The target is a DUF6129 domain-containing protein from Rhodocyclales.

Target sequence: MIEAALLAKVMGQVSSRPQIADDELVRHLRATFPGVHFSVCSDDDMPPKLPAAAGNDYCRLYYVDSGDHCLKLTTDAAAATGLVVALCDQDEP

Starting nanobody, numbered sequentially along its chain: QVQLQESGGGLVQAGGSLRLSCKASGIILSNNLNTWYRQAPGKERELVALITIRDLPLTVDSVKGRFTISRDNVQNTVYLEMNNLKPEDTAVYYCNARNGKRKLDYWGQGTQVTVSS

Predicted starting complex, target first:
């Protein structure tokens, strides 16, 4: 079960750290929201028509039901055990 | 020139297994999003599985962990391993490679999978 309030908190954590490295972001999110699976990728690395659960200028979030080697995308927040965080491109140094 | 060539489809009895391959030339698959789609007659094409540039595999709930996507970067080939096949899995399966920055899609011609009871 992933609640809507969690989505907003995750997006806030991403937006406050726009230049964070992906592996550091994953460690931060796991520490901040224990018991939730997190995977990070680029927004460019997701199919363009795949509906996101939430998004802002910094990221799009997708529900997943986590497994061993193969995460399952879901649109059902009650079945979700984690999130894919697809990072949007920002102005880069 | 870019080419994606699917293979491994065919006729299989329910409960059986198949492994689809999509071999690429003219692009490096690991620099692209790689996706398997399927389309049954009279239905819209649907996403089945994807593997990201960072090697994150994702499947859709409708295949319920029966399908596994993987990529062999040496062979420049993406695979879809399909187990416990059901008649509702009958479709033409297409591989897609997408360069998200250039918004370019490359498609294979498809391979037929038919699951009989």
């Amino acid at each position: 079960m992933i609640e809507a309030a969690l989505l907003a908190k995750v997006m806030g954590q991403v937006s406050s750290r726009p230049q964070i490295a992906d592996d550091e972001l994953v460690r931060h999110l796991r520490a901040t929201f224990p018991g939730v699976h997190f995977s990070v990728c680029s927004d460019d690395d997701m199919p363009p028509k795949l509906p996101a659960a939430a998004g802002n200028d910094y990221c799009r979030l997708y529900y997943v039901d986590s497994g061993d080697h193969c995460l399952k995308l879901t649109t059902d927040a009650a079945a979700a055990t984690g999130l894919v965080v697809a990072l949007c491109d920002q102005d880069e140094p | 020139q870019v080419q994606l060539q699917e293979s491994g489809g065919g006729l299989v009895q329910a409960g059986g297994s198949l492994r689809l391959s999509c071999k690429a030339s003219g692009i490096i698959l690991s620099n692209n999003l790689n996706t398997w789609y399927r389309q049954a007659p009279g239905k819209e094409r649907e996403l089945v599985a994807l593997i990201t540039i960072r090697d994150l595999p994702l499947t859709v709930d409708s295949v319920k962990g029966r399908f596994t996507i993987s990529r062999d970067n040496v062979q420049n080939t993406v695979y879809l391993e399909m187990n416990n096949l059901k008649p509702e899995d009958t479709a033409v399966y297409y591989c897609n490679a997408r360069n998200g920055k250039r918004k370019l899609d490359y498609w294979g011609q498809g391979t037929q999978v038919t699951v009989s009871s």

All structures and binding effects described here are computed predictions rather than laboratory measurements.

Consider arginine in place of Lys101, a CDR3 residue of the binder that forms salt bridges with the target's Asp44 and Asp89. Does it raise, lower or preserve binding?

Prediction: Lowers it. The variant has no reliable pose, so its contacts cannot explain why keeping the positive charge is not enough. The starting design remains the reference, the best design so far.

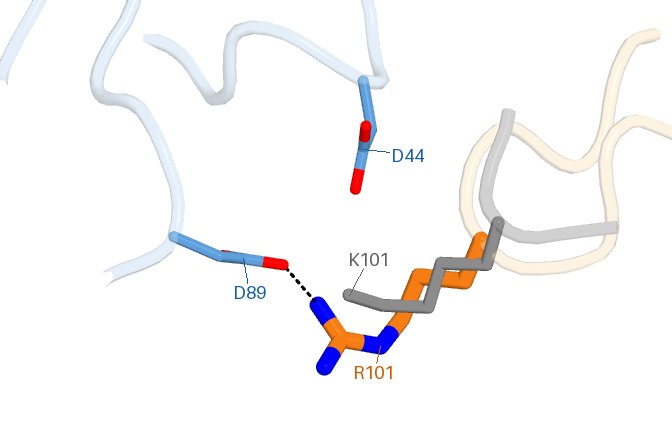
Arginine in place of Lys101 near the target's Asp44 and Asp89, with the old side chain gray, the new one orange and target residues blue. Each close-up shows one of several predicted models, with close polar atoms joined by dashes; the text goes by what most predictions agree on, which may be fewer bonds.

In the binder's CDR2, Leu50 rests against the target's Pro47, and Ile53 against its Asp45. Do tryptophan in place of Leu50 and threonine in place of Ile53 render the binder less effective?

Prediction: No, more effective, and both enter the reference. Trp50 reaches the target's Pro47, Leu50 and Leu73, while Thr53 hydrogen-bonds to Asp45 through both backbone and side chain. A broad ring plausibly suits the hydrophobic patch and a hydroxyl suits the carboxylate, but this trial cannot separate their contributions.

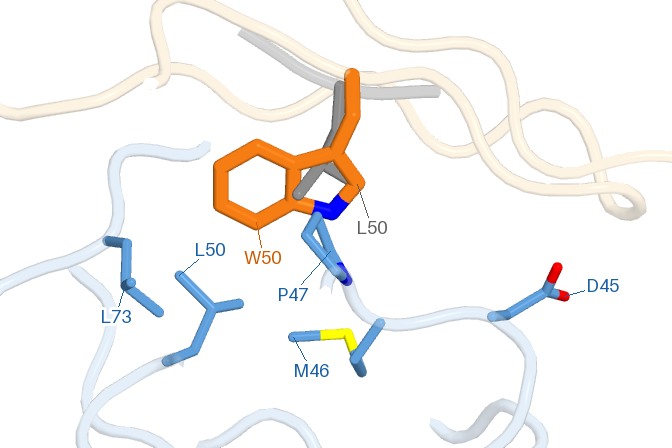
Tryptophan in place of the binder's Leu50, with the target's Asp45, Met46, Pro47, Leu50 and Leu73.

Is there any binding benefit from serine in place of Leu33, a CDR1 residue lying against the target's Asp45, Met46 and Pro47?

Prediction: Yes, a benefit, and Ser33 is carried forward. Of those three it touches only Asp45, while the binder's Thr52 gains contact with the target's Cys41. A small polar side chain may sit more comfortably beside an acid than leucine does.

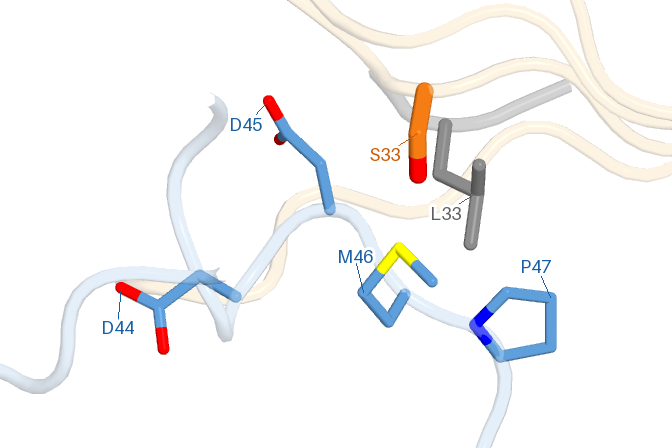
Serine in place of Leu33, with the target's Asp44, Asp45, Met46 and Pro47.

Consider tyrosine in place of Arg54 and glycine in place of Pro57, both in CDR2. The arginine forms a salt bridge with the target's Asp22, and the proline grazes its Leu71. Does binding rise, fall or hold?

Prediction: It holds, and the reference stands. Tyr54 hydrogen-bonds to Asp22 and lies against the target's Val40 and Cys41, which may offset the lost salt bridge. Gly57 still only grazes Leu71.

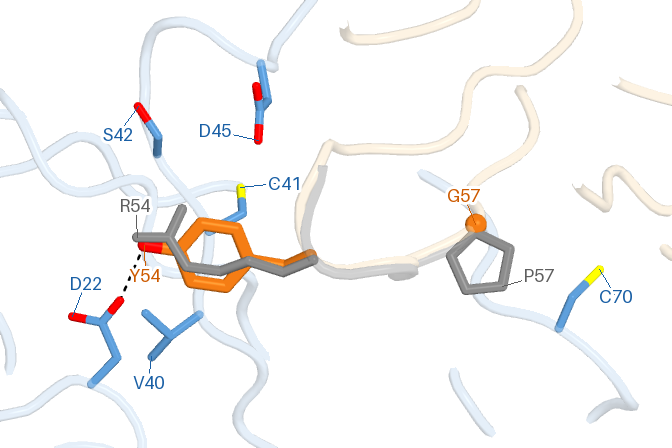
Tyrosine in place of Arg54 and glycine in place of Pro57, with target residues including Asp22, Val40, Cys41 and Cys70.

Does threonine in place of Ser33, which touches the target's Asp45, make the binder less effective?

Prediction: No, about equally effective, so serine stays. Thr33 keeps the contact and adds a hydrogen bond to Asp45. Either small hydroxyl side chain seems to suit this position.

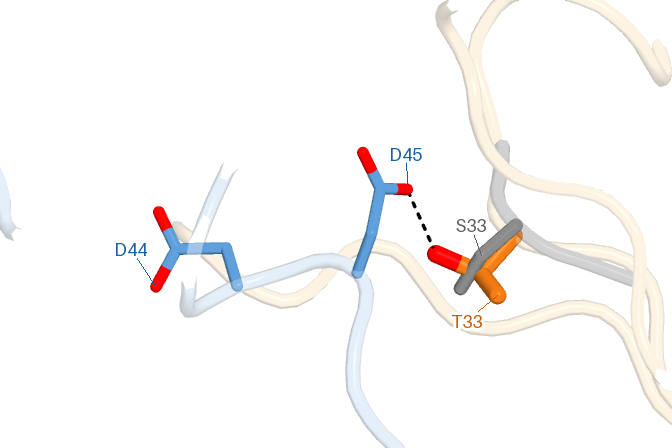
Threonine in place of Ser33, with the target's Asp44 and Asp45.

The binder's Thr52, in CDR2, sits against the target's Cys41 and Asp45. Does binding benefit from aspartate in place of Thr52?

Prediction: No, it is a large liability, and threonine is kept. No dependable pose emerges. A likely cause is repulsion between the new carboxylate and Asp45 at close quarters.

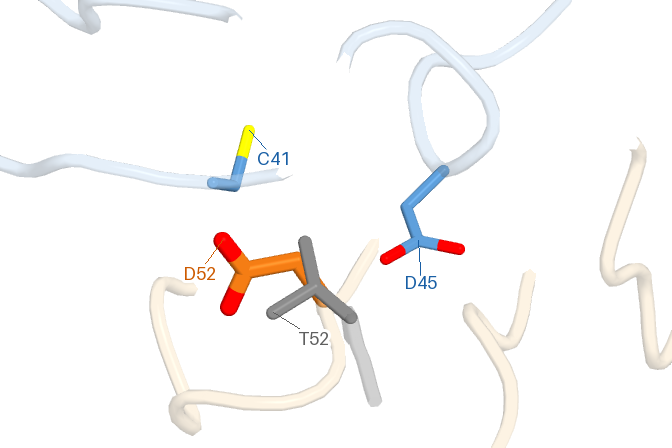
Aspartate in place of Thr52, with the target's Cys41 and Asp45.

Consider arginine in place of Lys101 again, now in a reference carrying Ser33, Trp50 and Thr53. The lysine still bridges to the target's Asp44 and Asp89. Is binding raised, lowered or preserved?

Prediction: Preserved, and lysine stays. Arg101 pairs with Asp44 but not Asp89, and the binder's Arg98 gains a hydrogen bond to the Asp44 backbone. The contrast with the first trial suggests that tolerance for a substitution depends on the rest of the interface.

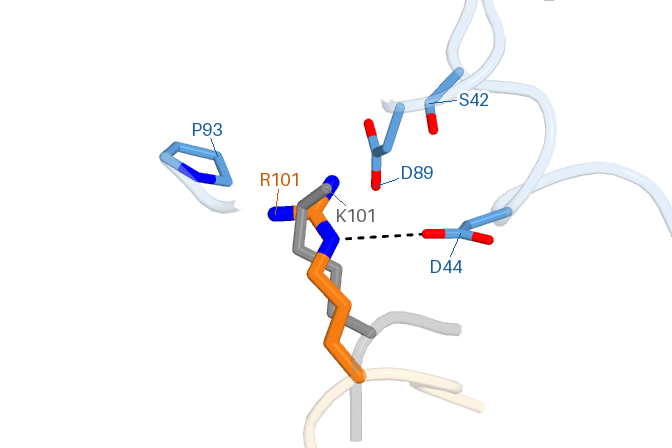
Arginine in place of Lys101, with the target's Ser42, Asp44, Asp89 and Pro93.

In CDR2, Arg54 pairs with the target's Asp22, and Leu56 lies against its Ser39, Leu71 and Val84. Do lysine in place of Arg54 and glycine in place of Leu56 make the binder less effective?

Prediction: Yes, far less effective, with no trustworthy pose, and neither is kept. Glycine removes a hydrophobic side chain and may loosen the loop, while lysine may reach Asp22 less well. Either or both could be responsible.

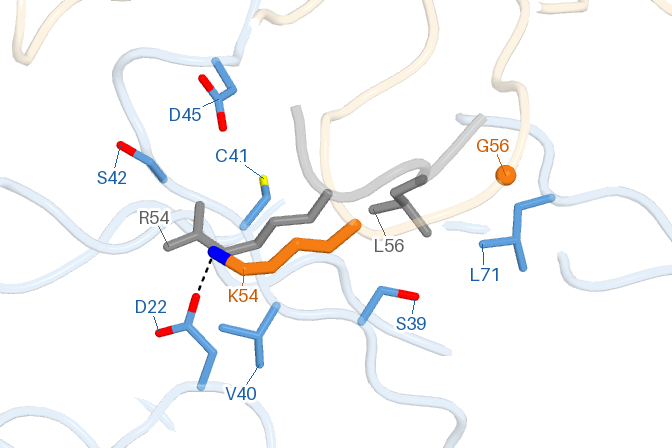
Lysine in place of Arg54 and glycine in place of Leu56, with target residues including Asp22, Ser39, Cys41 and Leu71.

Is there any benefit from histidine in place of Ser33 together with tyrosine in place of Thr59? The serine touches the target's Asp45, and the threonine, in CDR2, makes backbone hydrogen bonds with its Leu71 and Leu73.

Prediction: None. The pair is a large liability and is dropped. His33 touches Asp45 and hydrogen-bonds to the backbone of the target's Asp44, while Tyr59 keeps the backbone bonds and meets its Cys70. The binder's Thr53 no longer rests against Asp45, hinting at crowding, but the contacts do not explain so large a loss.

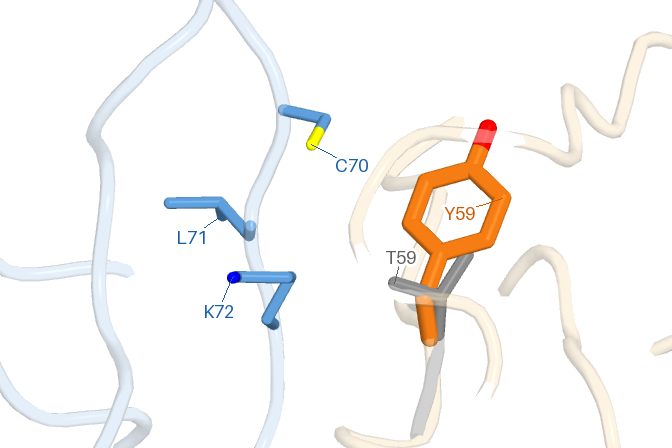
Tyrosine in place of Thr59, with the target's Cys70, Leu71 and Lys72.

Consider glycine in place of Asp55, a CDR2 residue with no lasting contact with the target. Does it raise, lower or preserve binding?

Prediction: Preserves it, and the reference is unchanged. Gly55 makes no lasting contact either, so this side chain probably matters little to the interface.

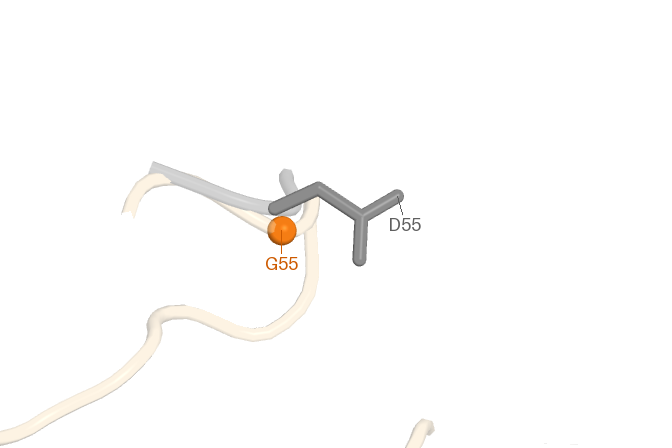
Glycine in place of Asp55, with no target residue close enough to be drawn.

The binder's Thr59 bonds through its backbone to the target's Leu71 and Leu73, and Gly100 in CDR3 brushes the target's Asp44. Do aspartate in place of Thr59 and histidine in place of Gly100 render the binder less effective?

Prediction: Yes, less effective, so both are discarded. Asp59 retains the backbone bonds and His100 settles against Asp44, but the binder's Thr52 loses touch with the target's Cys41. Added negative charge near an acidic target, or lost glycine flexibility, could account for the decline.

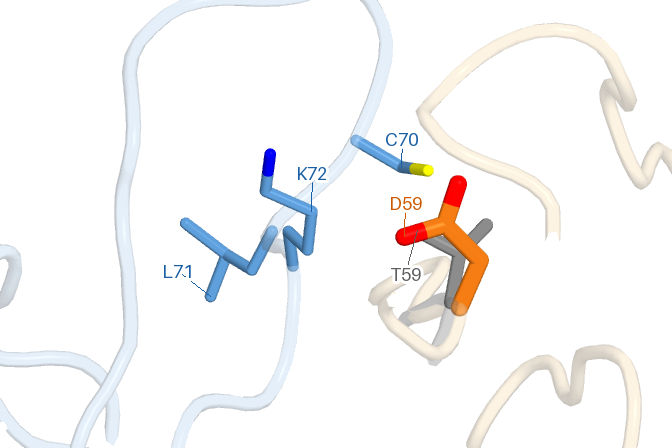
Aspartate in place of Thr59, with the target's Cys70, Leu71 and Lys72.

Does binding gain anything from leucine in place of Pro57, which only skims the target's Leu71?

Prediction: Yes, it gains, and Leu57 joins the reference. It rests on the target's Cys70 and forms a backbone hydrogen bond with Leu71. Proline has no amide hydrogen to donate, so replacing it may allow this pairing. Glycine, tried alongside Tyr54, made no such bond, suggesting that the side chain also matters.

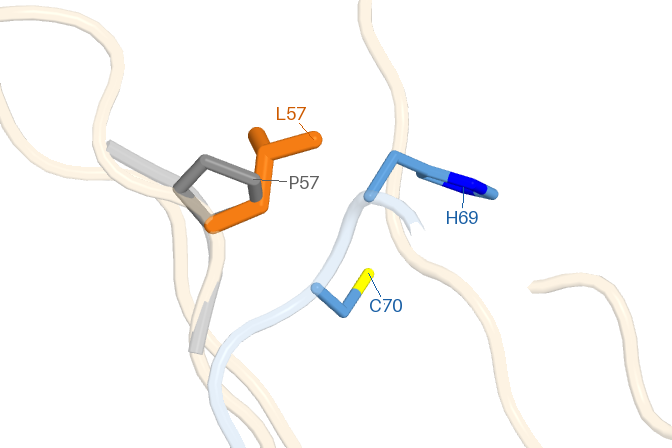
Leucine in place of Pro57, with the target's His69 and Cys70.

Consider leucine in place of Trp50, a return to the starting residue. The tryptophan covers the target's Met46, Pro47, Leu50 and Leu73. Does binding rise, fall or hold?

Prediction: It holds, and tryptophan stays. The leucine touches only Met46, but the binder's Leu58 now reaches Met46 and Leu73, perhaps compensating. This hints that Thr53 supplied much of the second trial's gain, although the design has changed since then.

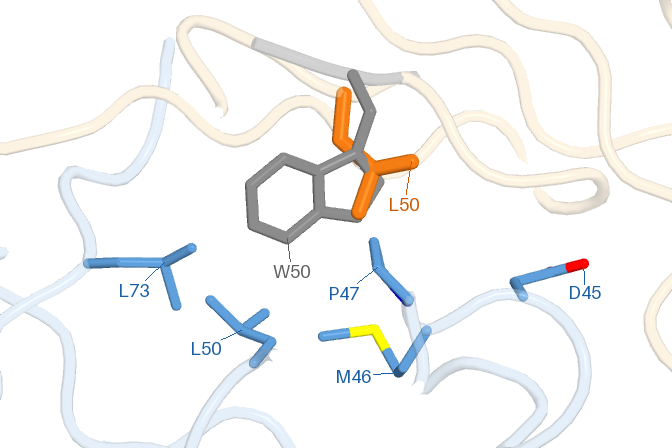
Leucine in place of Trp50, with the target's Asp45, Met46, Pro47, Leu50 and Leu73.

Asn32 in CDR1 has no stable target contact, while Leu56 in CDR2 now touches the target's Ser39 and Cys41. Do phenylalanine in place of Asn32 and isoleucine in place of Leu56 leave the binder less effective?

Prediction: No, more effective, and both are carried forward. Ile56 adds the target's Val40 to its contacts, while Phe32 stays out of the interface. The binder's Arg98 gains a salt bridge to the target's Asp44, and the backbones of Gly100 and Lys101 hydrogen-bond to that same acid. The loops may be better seated, though neither substitution can be credited alone.

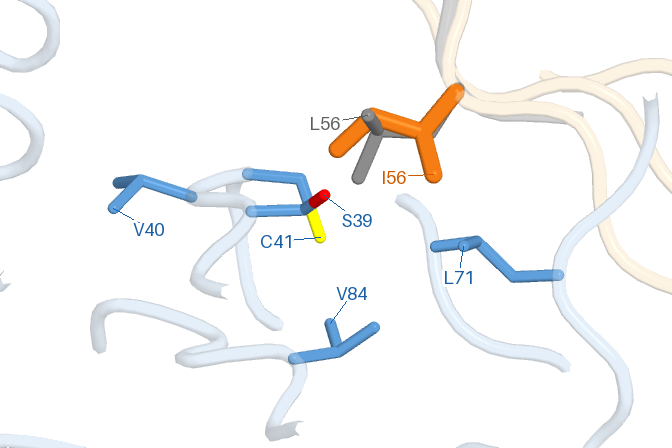
Isoleucine in place of Leu56, with the target's Ser39, Val40, Cys41, Leu71 and Val84.

Is there any benefit from aspartate in place of Ser33 with glutamine in place of Lys101? The serine lies against the target's Asp45, and the lysine hydrogen-bonds to its Asp44 and forms a salt bridge with its Asp89.

Prediction: None. They are a severe liability, leave the pose uncertain and are not kept. One puts an acid beside an acid and the other removes a complementary positive charge, so both plausibly hurt.

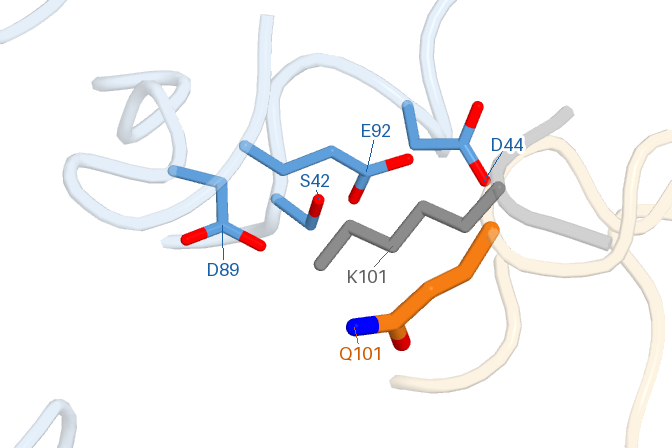
Glutamine in place of Lys101, laid onto the earlier design's pose, with the target's Ser42, Asp44, Asp89 and Glu92.

Consider serine in place of Thr35, a CDR1 residue with no persistent target contact, and tryptophan in place of Leu58, which rests on the target's Leu71 from CDR2. Is binding raised, lowered or preserved?

Prediction: Raised, and both enter the reference. The pose shifts, with Trp58 covering the target's Pro47, Leu50 and Leu73. The binder's Trp50 leaves the target's Leu50 and hydrogen-bonds to the backbone of its Asp45, and Ser33 also bonds to that aspartate. The large ring probably suits the hydrophobic patch, though Ser35, still out of contact, may help indirectly.

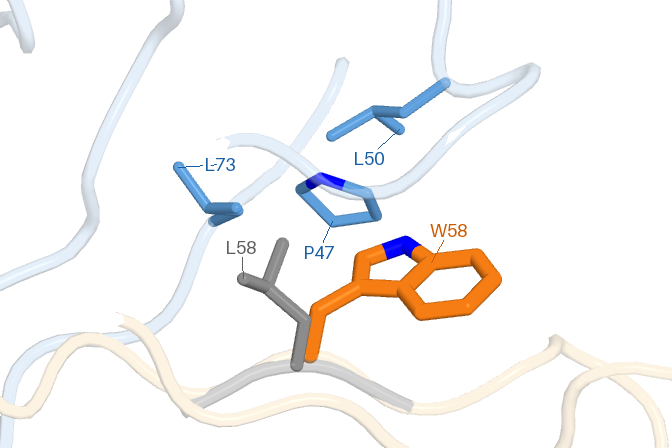
Tryptophan in place of Leu58, with the old binder laid onto the new pose, beside the target's Pro47, Leu50 and Leu73.

Does arginine in place of Thr52, which sits against the target's Asp45, render the binder less effective?

Prediction: Yes, far less effective, and threonine remains. Arg52 touches the target's Cys41 but forms no salt bridge with Asp45. The pose shifts, and the binder's Thr53 loses its backbone hydrogen bond to Asp45. Since aspartate also fared badly, this site probably needs a compact, uncharged residue.

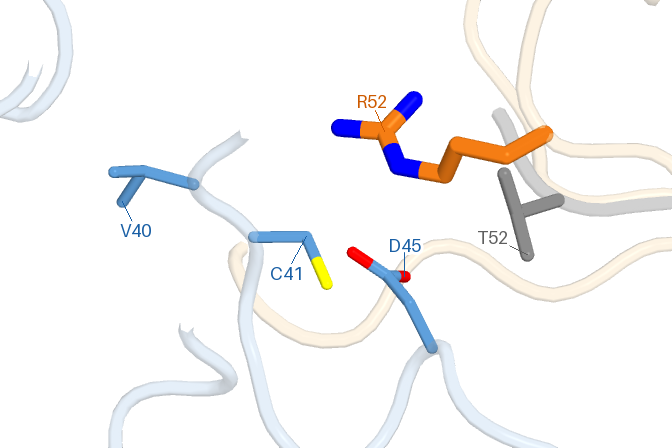
Arginine in place of Thr52, with the target's Val40, Cys41 and Asp45.

The binder's Asp55 now brushes the target's Leu71, while Leu57 touches its Cys70 and bonds to the backbone of Leu71 and Leu73. Is there any benefit from serine in place of Asp55 and tyrosine in place of Leu57?

Prediction: No benefit and no harm, so the reference stands. Ser55 likewise brushes Leu71, and Tyr57 keeps the backbone bonds while spreading over the target's Cys70, Leu71 and Lys72. The binder's Arg54 loses its salt bridge to the target's Asp22, which may cancel any gain.

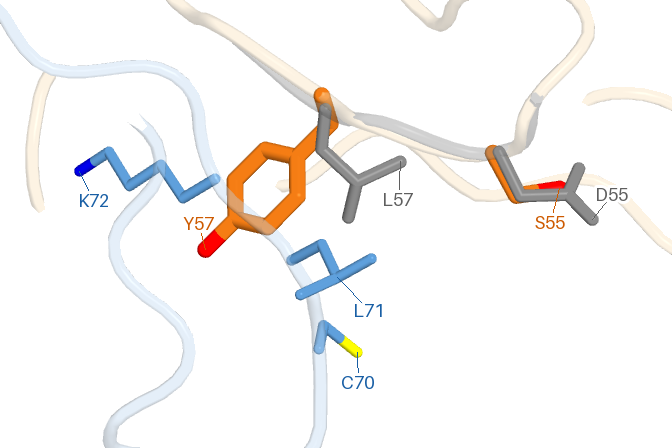
Tyrosine in place of Leu57 and serine in place of Asp55, with the target's Cys70, Leu71 and Lys72.

The best design overall is the reference from the sixteenth trial, carrying Phe32, Ser33, Ser35, Trp50, Thr53, Ile56, Leu57 and Trp58. It is predicted to bind far better than the starting nanobody, and its interface is modelled with confidence.

Final sequence: QVQLQESGGGLVQAGGSLRLSCKASGIILSNFSNSWYRQAPGKERELVAWITTRDILWTVDSVKGRFTISRDNVQNTVYLEMNNLKPEDTAVYYCNARNGKRKLDYWGQGTQVTVSS

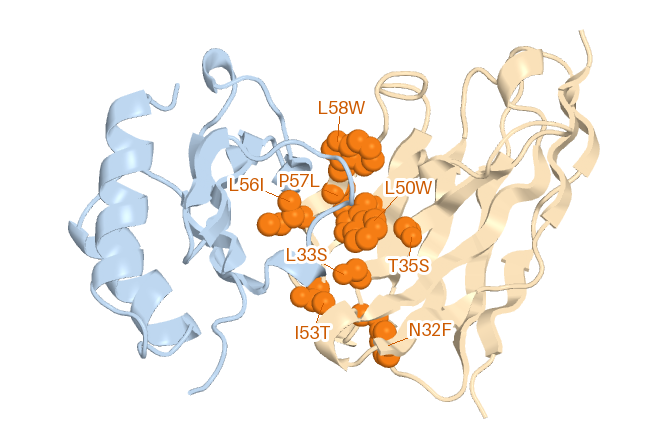
The final complex, with the target pale blue, the binder pale orange and the side chains that differ from the start as orange spheres.

Against this target, the predictions favor small, uncharged polar side chains around its Asp45, supplied by the binder's Ser33, Thr52 and Thr53. They favor hydrophobic cover for the target's Pro47, Leu50 and Leu73, chiefly from Trp58, with Trp50 alongside on Met46, Pro47 and Pro48, although leucine served as well at binder position 50 before Trp58 arrived. Along the target's Leu71 to Leu73, they favor a hydrophobic residue at binder position 56 and one such as leucine at 57 that can pair backbone to backbone.

Positive charge is favored where it reaches the target's other acids, with the binder's Arg98 at Asp44, Lys101 at Asp89 and Arg54 at Asp22, though that last salt bridge appears replaceable. Binder position 55 seems permissive.

The predictions argue against either charge at binder position 52 and against proline at 57. With less certainty, because these substitutions came in pairs, they also discourage bulk or negative charge at 33, glycine at 56, aspartate or tyrosine at 59, histidine at 100 and loss of the positive charge at 101.